# Mutating a nanobody against pantetheine-phosphate adenylyltransferase

The target is pantetheine-phosphate adenylyltransferase from Holdemania massiliensis.

Target sequence: MKVVIPDAFDPLTWMHMDLIHRTVQIAEEVVLLVMENSALSDWFTIDQRIQIIRDNFPQCNTLQIQSGTGLIVDCVKAMNISVIIRPLTERNCLQSELKQASVNAVLEDQIETLFLPIRPEYAFIDSEAAKQVALFDGELSYFVPPSVLLPLKHKAESLKYLIRRETG

Starting nanobody, numbered sequentially along the chain: EVQLVESGGGLVQAGGSLRLSCVASGINKDKTFMAWYRQPPGNERDWVATIFYDLTFYADSVKGRFTVSRDNAKNTLYLQMNSLEPEDTATYYCWDFKNAIWGQGTLVTVSS

Predicted complex (target, then binder):
Amino acid sequence: MKVVIPDAFDPLTWMHMDLIHRTVQIAEEVVLLVMENSALSDWFTIDQRIQIIRDNFPQCNTLQIQSGTGLIVDCVKAMNISVIIRPLTERNCLQSELKQASVNAVLEDQIETLFLPIRPEYAFIDSEAAKQVALFDGELSYFVPPSVLLPLKHKAESLKYLIRRETG
Amino acid sequence: EVQLVESGGGLVQAGGSLRLSCVASGINKDKTFMAWYRQPPGNERDWVATIFYDLTFYADSVKGRFTVSRDNAKNTLYLQMNSLEPEDTATYYCWDFKNAIWGQGTLVTVSS
């Protein structure tokens, strides 16, 4: 079975690490589809995000990484993949995830969405939480793998400098 | 209740070796996601090494000298520390990501 995990990975977190690790145990091929949504809101470039992922899975032949823009279903169809893997967490509403999966199925009726429940220890770990912890100089190692630590700190410092200029 | 107990610290000469142990007890003994941190005297706690399933990660300052491993049968996380330097002097703590708990620490002193 060949599956795709679409996400911004901006940045990669331990929740993503767990999702990827579990998915490669159940699928023969896993494509991480790194989505570019908005250059204004994204903290890291597509190339930075891809490199961070590669650094954390250096010897995983099951895993491929591609980037995409626009509708997820169009990217997934272009790769000849019919299965999307999505995490299910306490924080993301099941209703919202089911609505998105239904929209995708209406757009491409051959595409199925499978949900992996996120384990409780990762429930509070997502990219937005990691960004907030970075902006408040919190301990990042609980949220992100080590290759993300310095880049995330540096980006947060750069943004705090801009905020101080705006308010100062 | 999960508890972590570190041991194996002590005084060692520069260039020497030590092996630290972190023994977990309690209901949830899963050791798939754990880390070692250290707190040098008068400084903040620094990340040292992480084990995530069969993946291991190391701070640049210890890469090639330290090795993290685990023995699931003994519910024990290990840190093998080789080629110790005076800068490695710290209290070493293990961290269990699953239960969000710290051990009480074990002191390592590296003399020149």
């Amino acid at each position: 079975m060949k599956v795709v995990i679409p996400d911004a990975f901006d940045p990669l977190t331990w929740m993503h690490m767990d999702l990827i690790h579990r998915t490669v145990q159940i699928a023969e091929e896993v494509v991480l589809l790194v989505m570019e949504n908005s250059a204004l809101s994204d903290w890291f470039t597509i190339d930075q995000r891809i490199q961070i992922i590669r650094d954390n899975f250096p010897q995983c032949n099951t895993l491929q990484i591609q980037s995409g823009t626009g509708l997820i279903v169009d990217c997934v169809k272009a790769m000849n993949i019919s299965v999307i893997i999505r995490p299910l967490t306490e924080r993301n509403c099941l209703q919202s995830e089911l609505k998105q999966a239904s929209v995708n199925a209406v757009l491409e009726d051959q595409i199925e969405t499978l949900f992996l429940p996120i384990r409780p220890e990762y429930a509070f770990i997502d990219s937005e939480a990691a960004k907030q912890v970075a902006l408040f100089d919190g301990e990042l190692s609980y949220f992100v793998p080590p290759s993300v630590l310095l880049p995330l700190k540096h980006k947060a410092e750069s943004l705090k400098y801009l905020i101080r200029r705006e308010t100062g | 209740e999960v508890q972590l107990v570190e041991s194996g610290g002590g005084l060692v000469q520069a260039g020497g070796s030590l092996r630290l142990s972190c023994v977990a007890s309690g209901i949830n003994k899963d050791k798939t996601f754990m880390a070692w941190y250290r707190q040098p005297p008068g400084n903040e706690r620094d990340w040292v090494a992480t084990i995530f399933y069969d993946l291991t990660f190391y701070a640049d300052s210890v890469k090639g000298r330290f090795t993290v491993s685990r023995d699931n049968a003994k519910n024990t996380l290990y840190l093998q520390m080789n080629s110790l330097e005076p800068e490695d002097t710290a209290t070493y703590y293990c961290w269990d990501f699953k239960n969000a708990i710290w051990g009480q620490g074990t002191l390592v002193t590296v003399s020149s």

All structures and binding outcomes here come from computation, with nothing measured by experiment.

## CDR2 and the residues around target Y122

Q: What does F52S/Y53F do in the nanobody's CDR2?

A: It brings a large predicted loss. Binder F52 originally rests against target W14, M17 and D18, while binder Y53 hydrogen-bonds to target D18 and R119. Removing the first ring and the second's hydroxyl leaves no reliable pose, so the starting design remains the current lead.

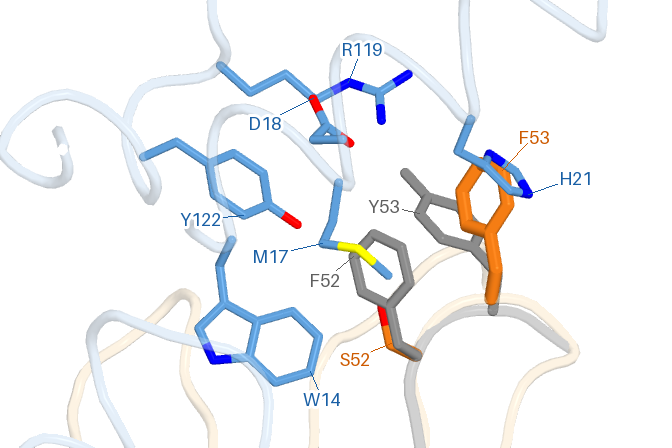
F52S/Y53F overlaid on the earlier pose near target W14, M17, D18 and R119, with old side chains gray, new ones orange and target residues blue. These views use one predicted model apiece and draw its polar contacts as dashes; the text follows the consensus of the predictions, so the two can differ.

Q: How does L55W/F97H, spanning CDR2 and CDR3, fare?

A: The predicted gain is large, making this the current lead. Binder L55 only grazes the target, whereas tryptophan covers target M17, I20, H21 and F57. Binder H97 keeps the phenylalanine's contact with target Y142, adds a hydrogen bond to its backbone and reaches target Y122. Either mutation could contribute.

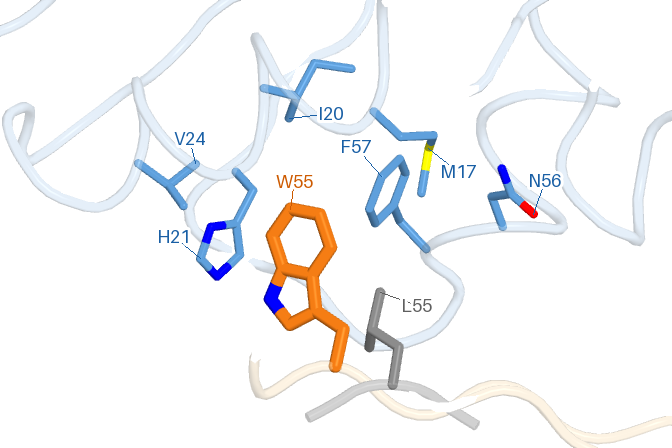
L55W beside target M17, I20, H21 and F57.

Q: What follows from F33N in CDR1?

A: The predicted effect is positive, and N33 joins the current lead. Phenylalanine packs against target W14 and Y122; asparagine still touches W14 but hydrogen-bonds to Y122. A polar partner may suit this tyrosine better than another ring.

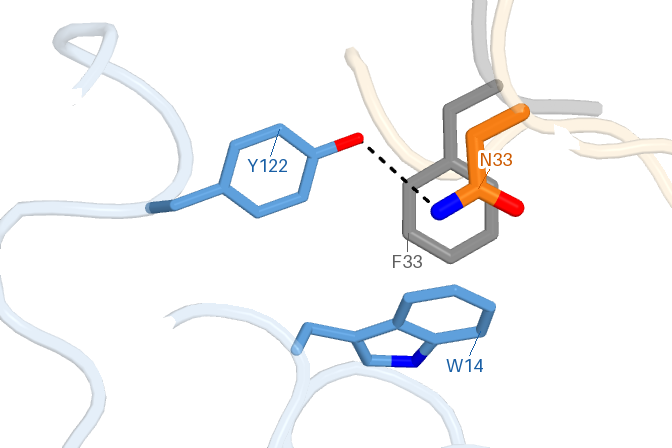
F33N with target W14 and Y122.

Q: What happens when H97F restores the original CDR3 residue?

A: A predicted loss results, so histidine stays. Both rings contact target W14, Y122 and Y142, but phenylalanine cannot hydrogen-bond to the Y142 backbone. That bond probably accounts for part of the earlier gain.

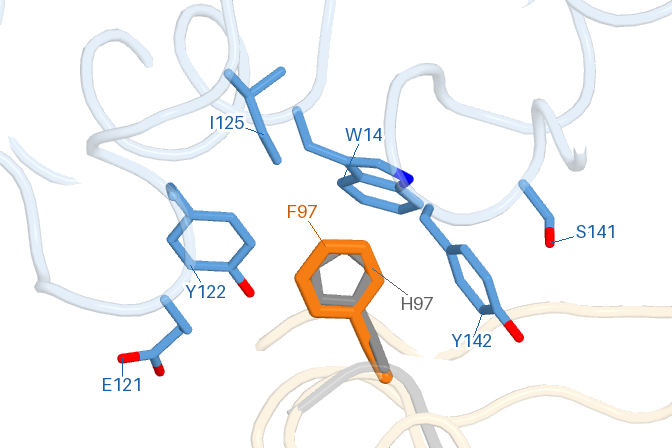
H97F among target W14, Y122 and Y142.

## The target helix around H21, and nearby W14

Q: How does CDR2 respond to F52E/D54E?

A: The predicted effect is strongly negative. Binder E52 trades packing on target W14, M17 and H21 for hydrogen bonds to H21 and Y122, and puts its negative charge near target D18. Binder position 54 switches its hydrogen bond from target H21 to Q25. Lost packing and repulsion are plausible causes, though the mutations are not separated.

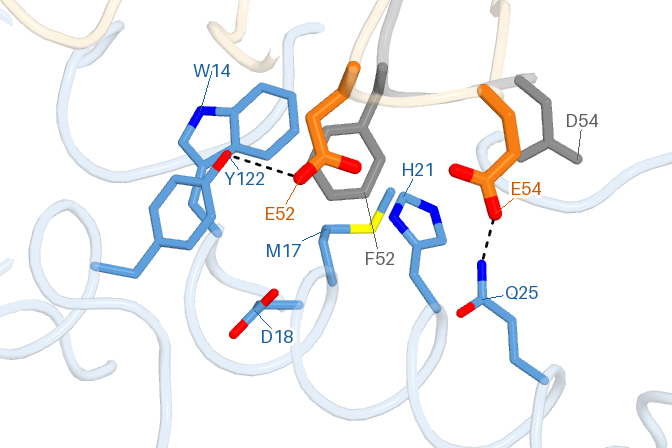
F52E/D54E near target D18, H21, Q25 and Y122.

Q: And T50S/W55M, also in CDR2?

A: The prediction is essentially unchanged, and the current lead stands. Binder position 50 hardly reaches the target as either residue. Methionine at 55 keeps target F57 but gives up the tryptophan's contacts with I20, H21 and V24, suggesting that this broad coverage is dispensable.

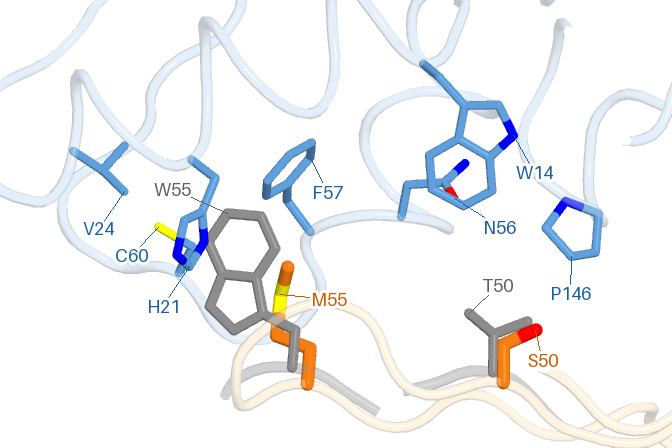
T50S/W55M with target H21, V24, F57 and P146.

Q: What does F52V do on its own?

A: It causes a large predicted loss. Binder F52 spans target W14, M17 and H21, while valine reaches only W14. A short hydrophobic branch apparently cannot replace the broad, flat ring.

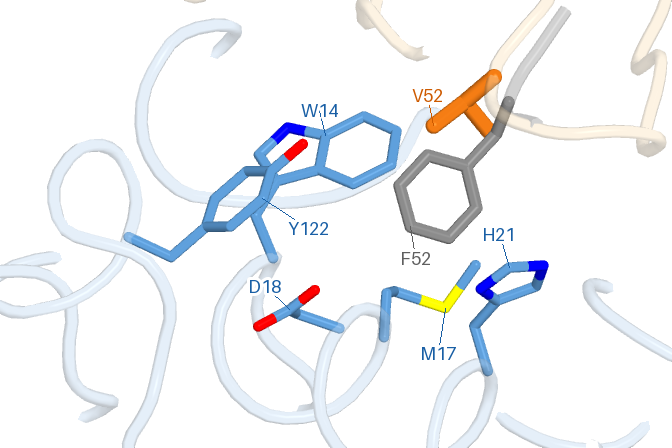
F52V facing target W14, M17 and H21.

## The surface around target W14, Y122 and Y142

Q: What is the effect of N33R in CDR1?

A: The predicted effect is neutral, so N33 is retained. Arginine still touches target W14, but hydrogen-bonds to the backbone of target S141 and Y142 instead of to Y122. These new bonds may compensate for the old one.

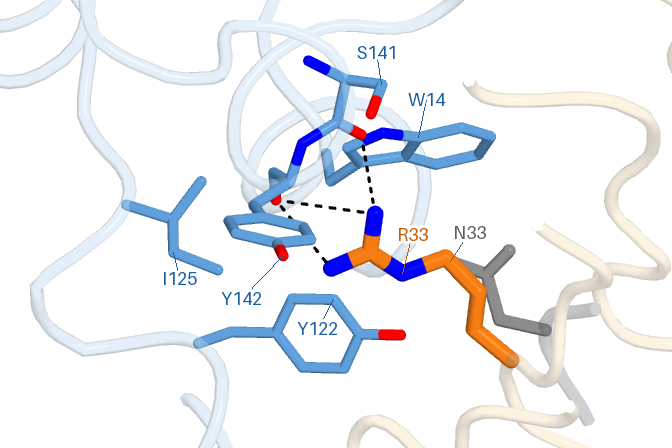
N33R with target W14, Y122, S141 and Y142.

Q: What comes of N33G/F57G, in the binder's CDR1 and CDR2?

A: The pair gives a large predicted loss. Binder G33 loses the hydrogen bond to target Y122 and only brushes W14. Binder F57 lies against target M17 and N56, where glycine holds no lasting contact. Glycine may also loosen the loops, and neither mutation can be blamed alone.

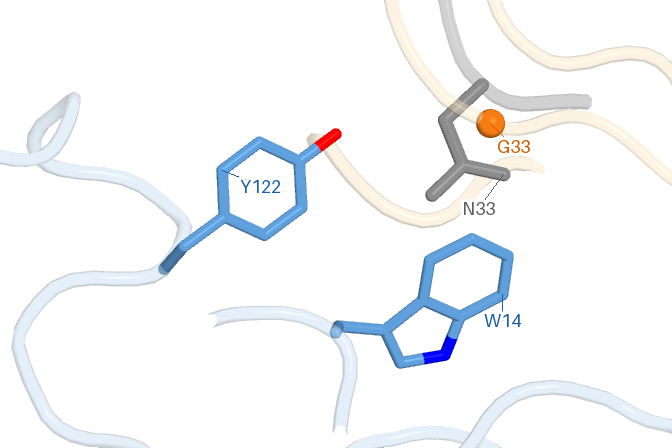
N33G near target W14 and Y122.

Q: How does D30Y/T50V, in CDR1 and CDR2, compare?

A: It comes out level in the prediction and is not adopted. Binder Y30 gives up the aspartate's salt bridge with target R119, while binder V50 settles more closely against target P146 than threonine does. The changes may cancel, or both may matter little.

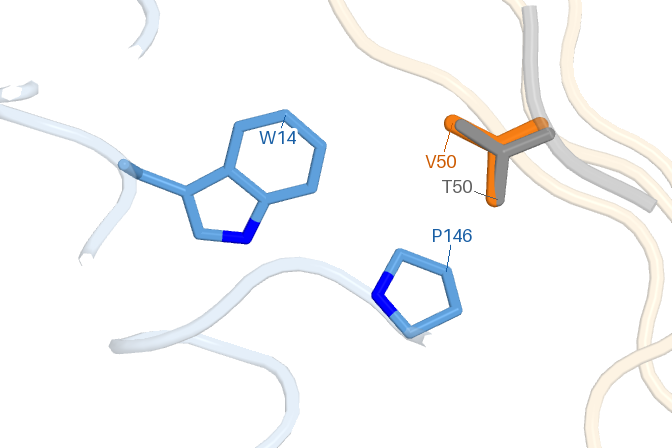
T50V beside target W14 and P146.

Q: Where does Y53S/H97Y, in CDR2 and CDR3, lead?

A: To a large predicted loss. Binder S53 still touches target H21 but loses the tyrosine's hydrogen bonds to D18 and R119. Binder Y97 keeps the histidine's contacts, including the bond to the target Y142 backbone, and adds packing on E121. That bond evidently does not guarantee a good result, and the contacts leave the cause unsettled.

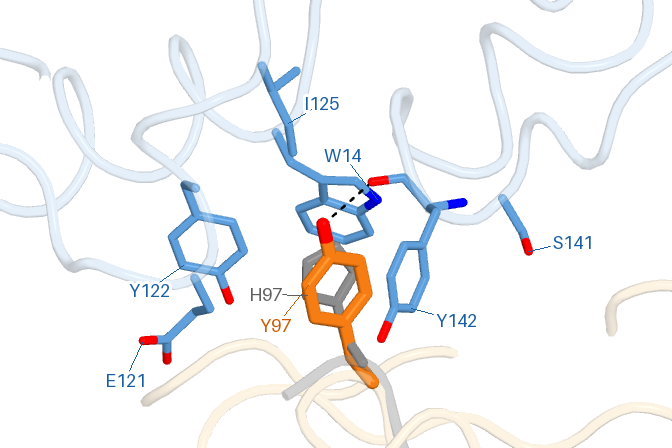
H97Y among target W14, E121, Y122 and Y142.

Q: What about Y53Q/H97R at the same positions?

A: This trial yields a predicted gain and becomes the current lead. Binder Q53 also keeps target H21 and loses the bonds to D18 and R119, so their absence alone is unlikely to explain the previous result. Binder R97 gives up packing on target W14 and Y122 but hydrogen-bonds to the backbone of both E121 and Y142. Arginine's long reach and multiple donors may suit these backbone carbonyls, though its share of the gain is not isolated.

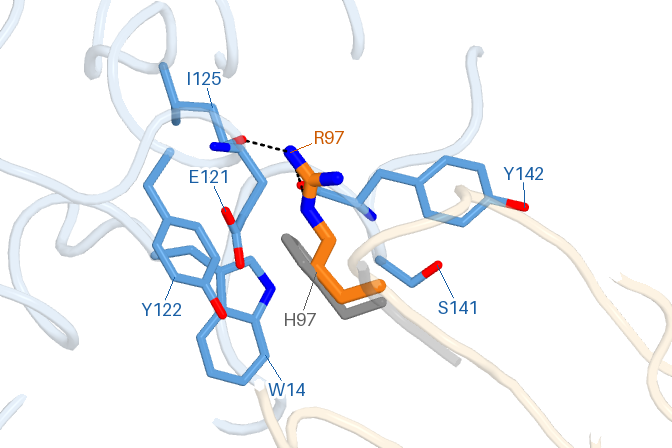
H97R with target E121, Y122 and Y142.

## CDR side chains facing target W14, H21 and Y142

Q: How does F52M behave in CDR2?

A: The predicted effect is sharply negative. In the current lead, binder F52 lies against target W14, M17, H21 and Y122; with methionine, no dependable pose emerges. Together with the valine result, this suggests that the site needs a rigid aromatic shape as well as hydrophobicity.

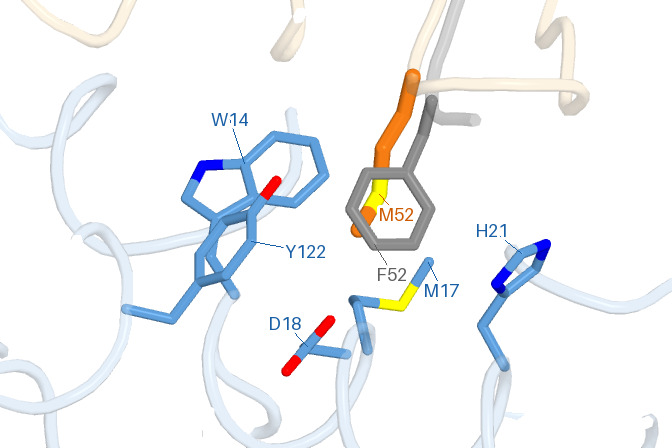
F52M near target W14, M17, H21 and Y122.

Q: What does A100R change in CDR3?

A: The prediction hardly moves, and alanine stays. Both residues touch target Y142 and hydrogen-bond to it through the binder's backbone, which probably explains why the side chain matters little.

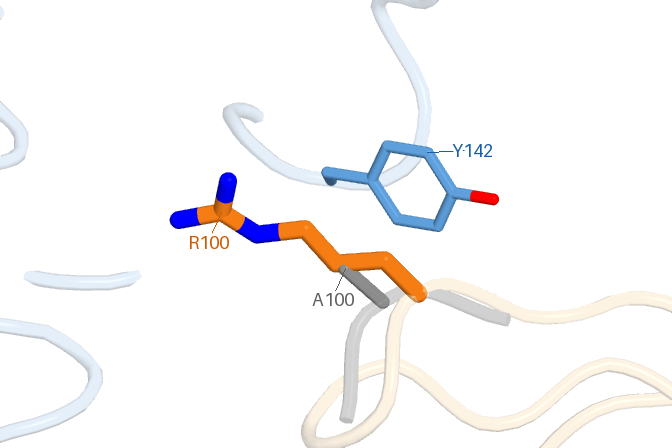
A100R next to target Y142.

Q: What results from N33W/R97W, in CDR1 and CDR3?

A: The predicted loss is large. Binder N33 and R97 supply hydrogen bonds to target Y122 and the backbone of E121 and Y142, and with tryptophans in their place the pose becomes uncertain. The bulky rings may crowd this region, though either could be responsible.

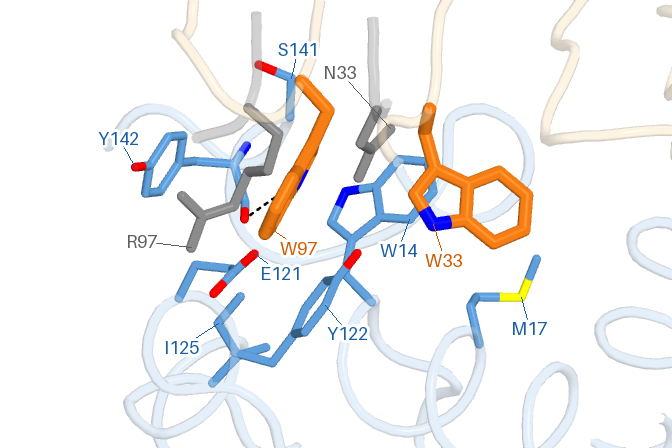
N33W/R97W around target W14, E121, Y122 and Y142.

Q: How does Q53N fare in CDR2?

A: There is no appreciable predicted change, so Q53 remains. The shorter amide keeps the contact with target H21 and adds a hydrogen bond to it. An extra bond need not help, perhaps because it replaces one made with water.

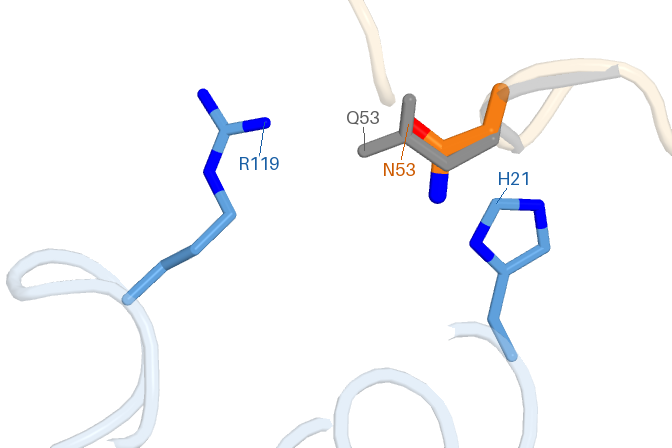
Q53N beside target H21 and R119.

Q: What does N33D do in CDR1?

A: It produces a large predicted loss and is set aside. Aspartate keeps the hydrogen bond to target Y122 but loses contact with W14. Binder W95 also loses its packing on target W14 and its bond to S141, and binder A100 its bond to Y142. Since neutral asparagine and positive arginine both fit here, negative charge is the likely problem.

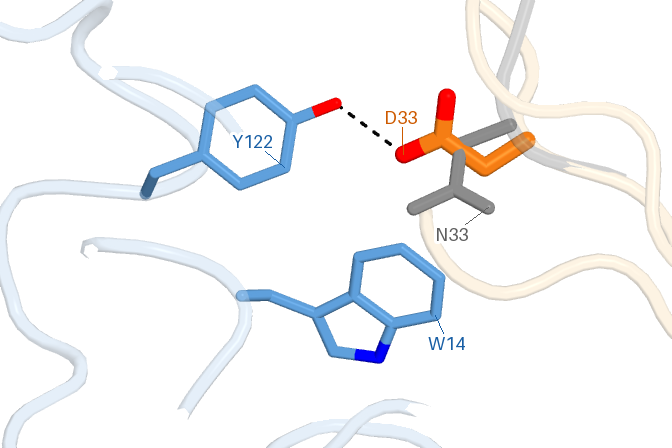
N33D with target W14 and Y122.

## The interface as a whole

The best design carries F33N/Y53Q/L55W/F97R, with a confidently modelled interface and a large predicted gain over the start.

Its sequence is: EVQLVESGGGLVQAGGSLRLSCVASGINKDKTNMAWYRQPPGNERDWVATIFQDWTFYADSVKGRFTVSRDNAKNTLYLQMNSLEPEDTATYYCWDRKNAIWGQGTLVTVSS

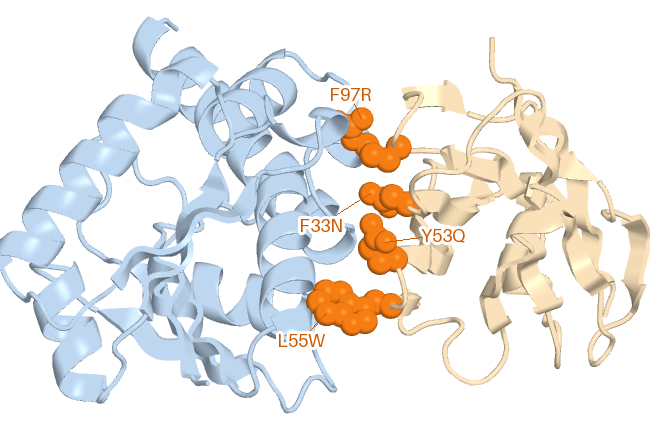
The whole final complex, with the target pale blue, the binder pale orange and side chains that differ from the start as orange spheres.

Q: What does this target want from a binder?

A: The predictions most clearly favor phenylalanine at binder position 52, against target W14, M17, H21 and Y122. At binder 33 they favor asparagine or arginine, which combine contact with target W14 and hydrogen bonding. At binder 97 they favor a donor to the target Y142 backbone: histidine outperforms phenylalanine, and arginine paired with Q53 does better still.

Binder 53 takes either amide against target H21. Binder W55 and F57 cover the surface around target M17, although methionine at 55 is tolerated alongside T50S. Binder W95 and W102 hold target Y142 in the model but are never varied, while positions 30, 50 and 100 appear permissive.

The predictions argue against replacing the ring at binder 52 or placing a negative charge at 33. They also disfavor, as tested in pairs, glycines at 33 and 57, tryptophans at 33 and 97, and serine at 53 with tyrosine at 97.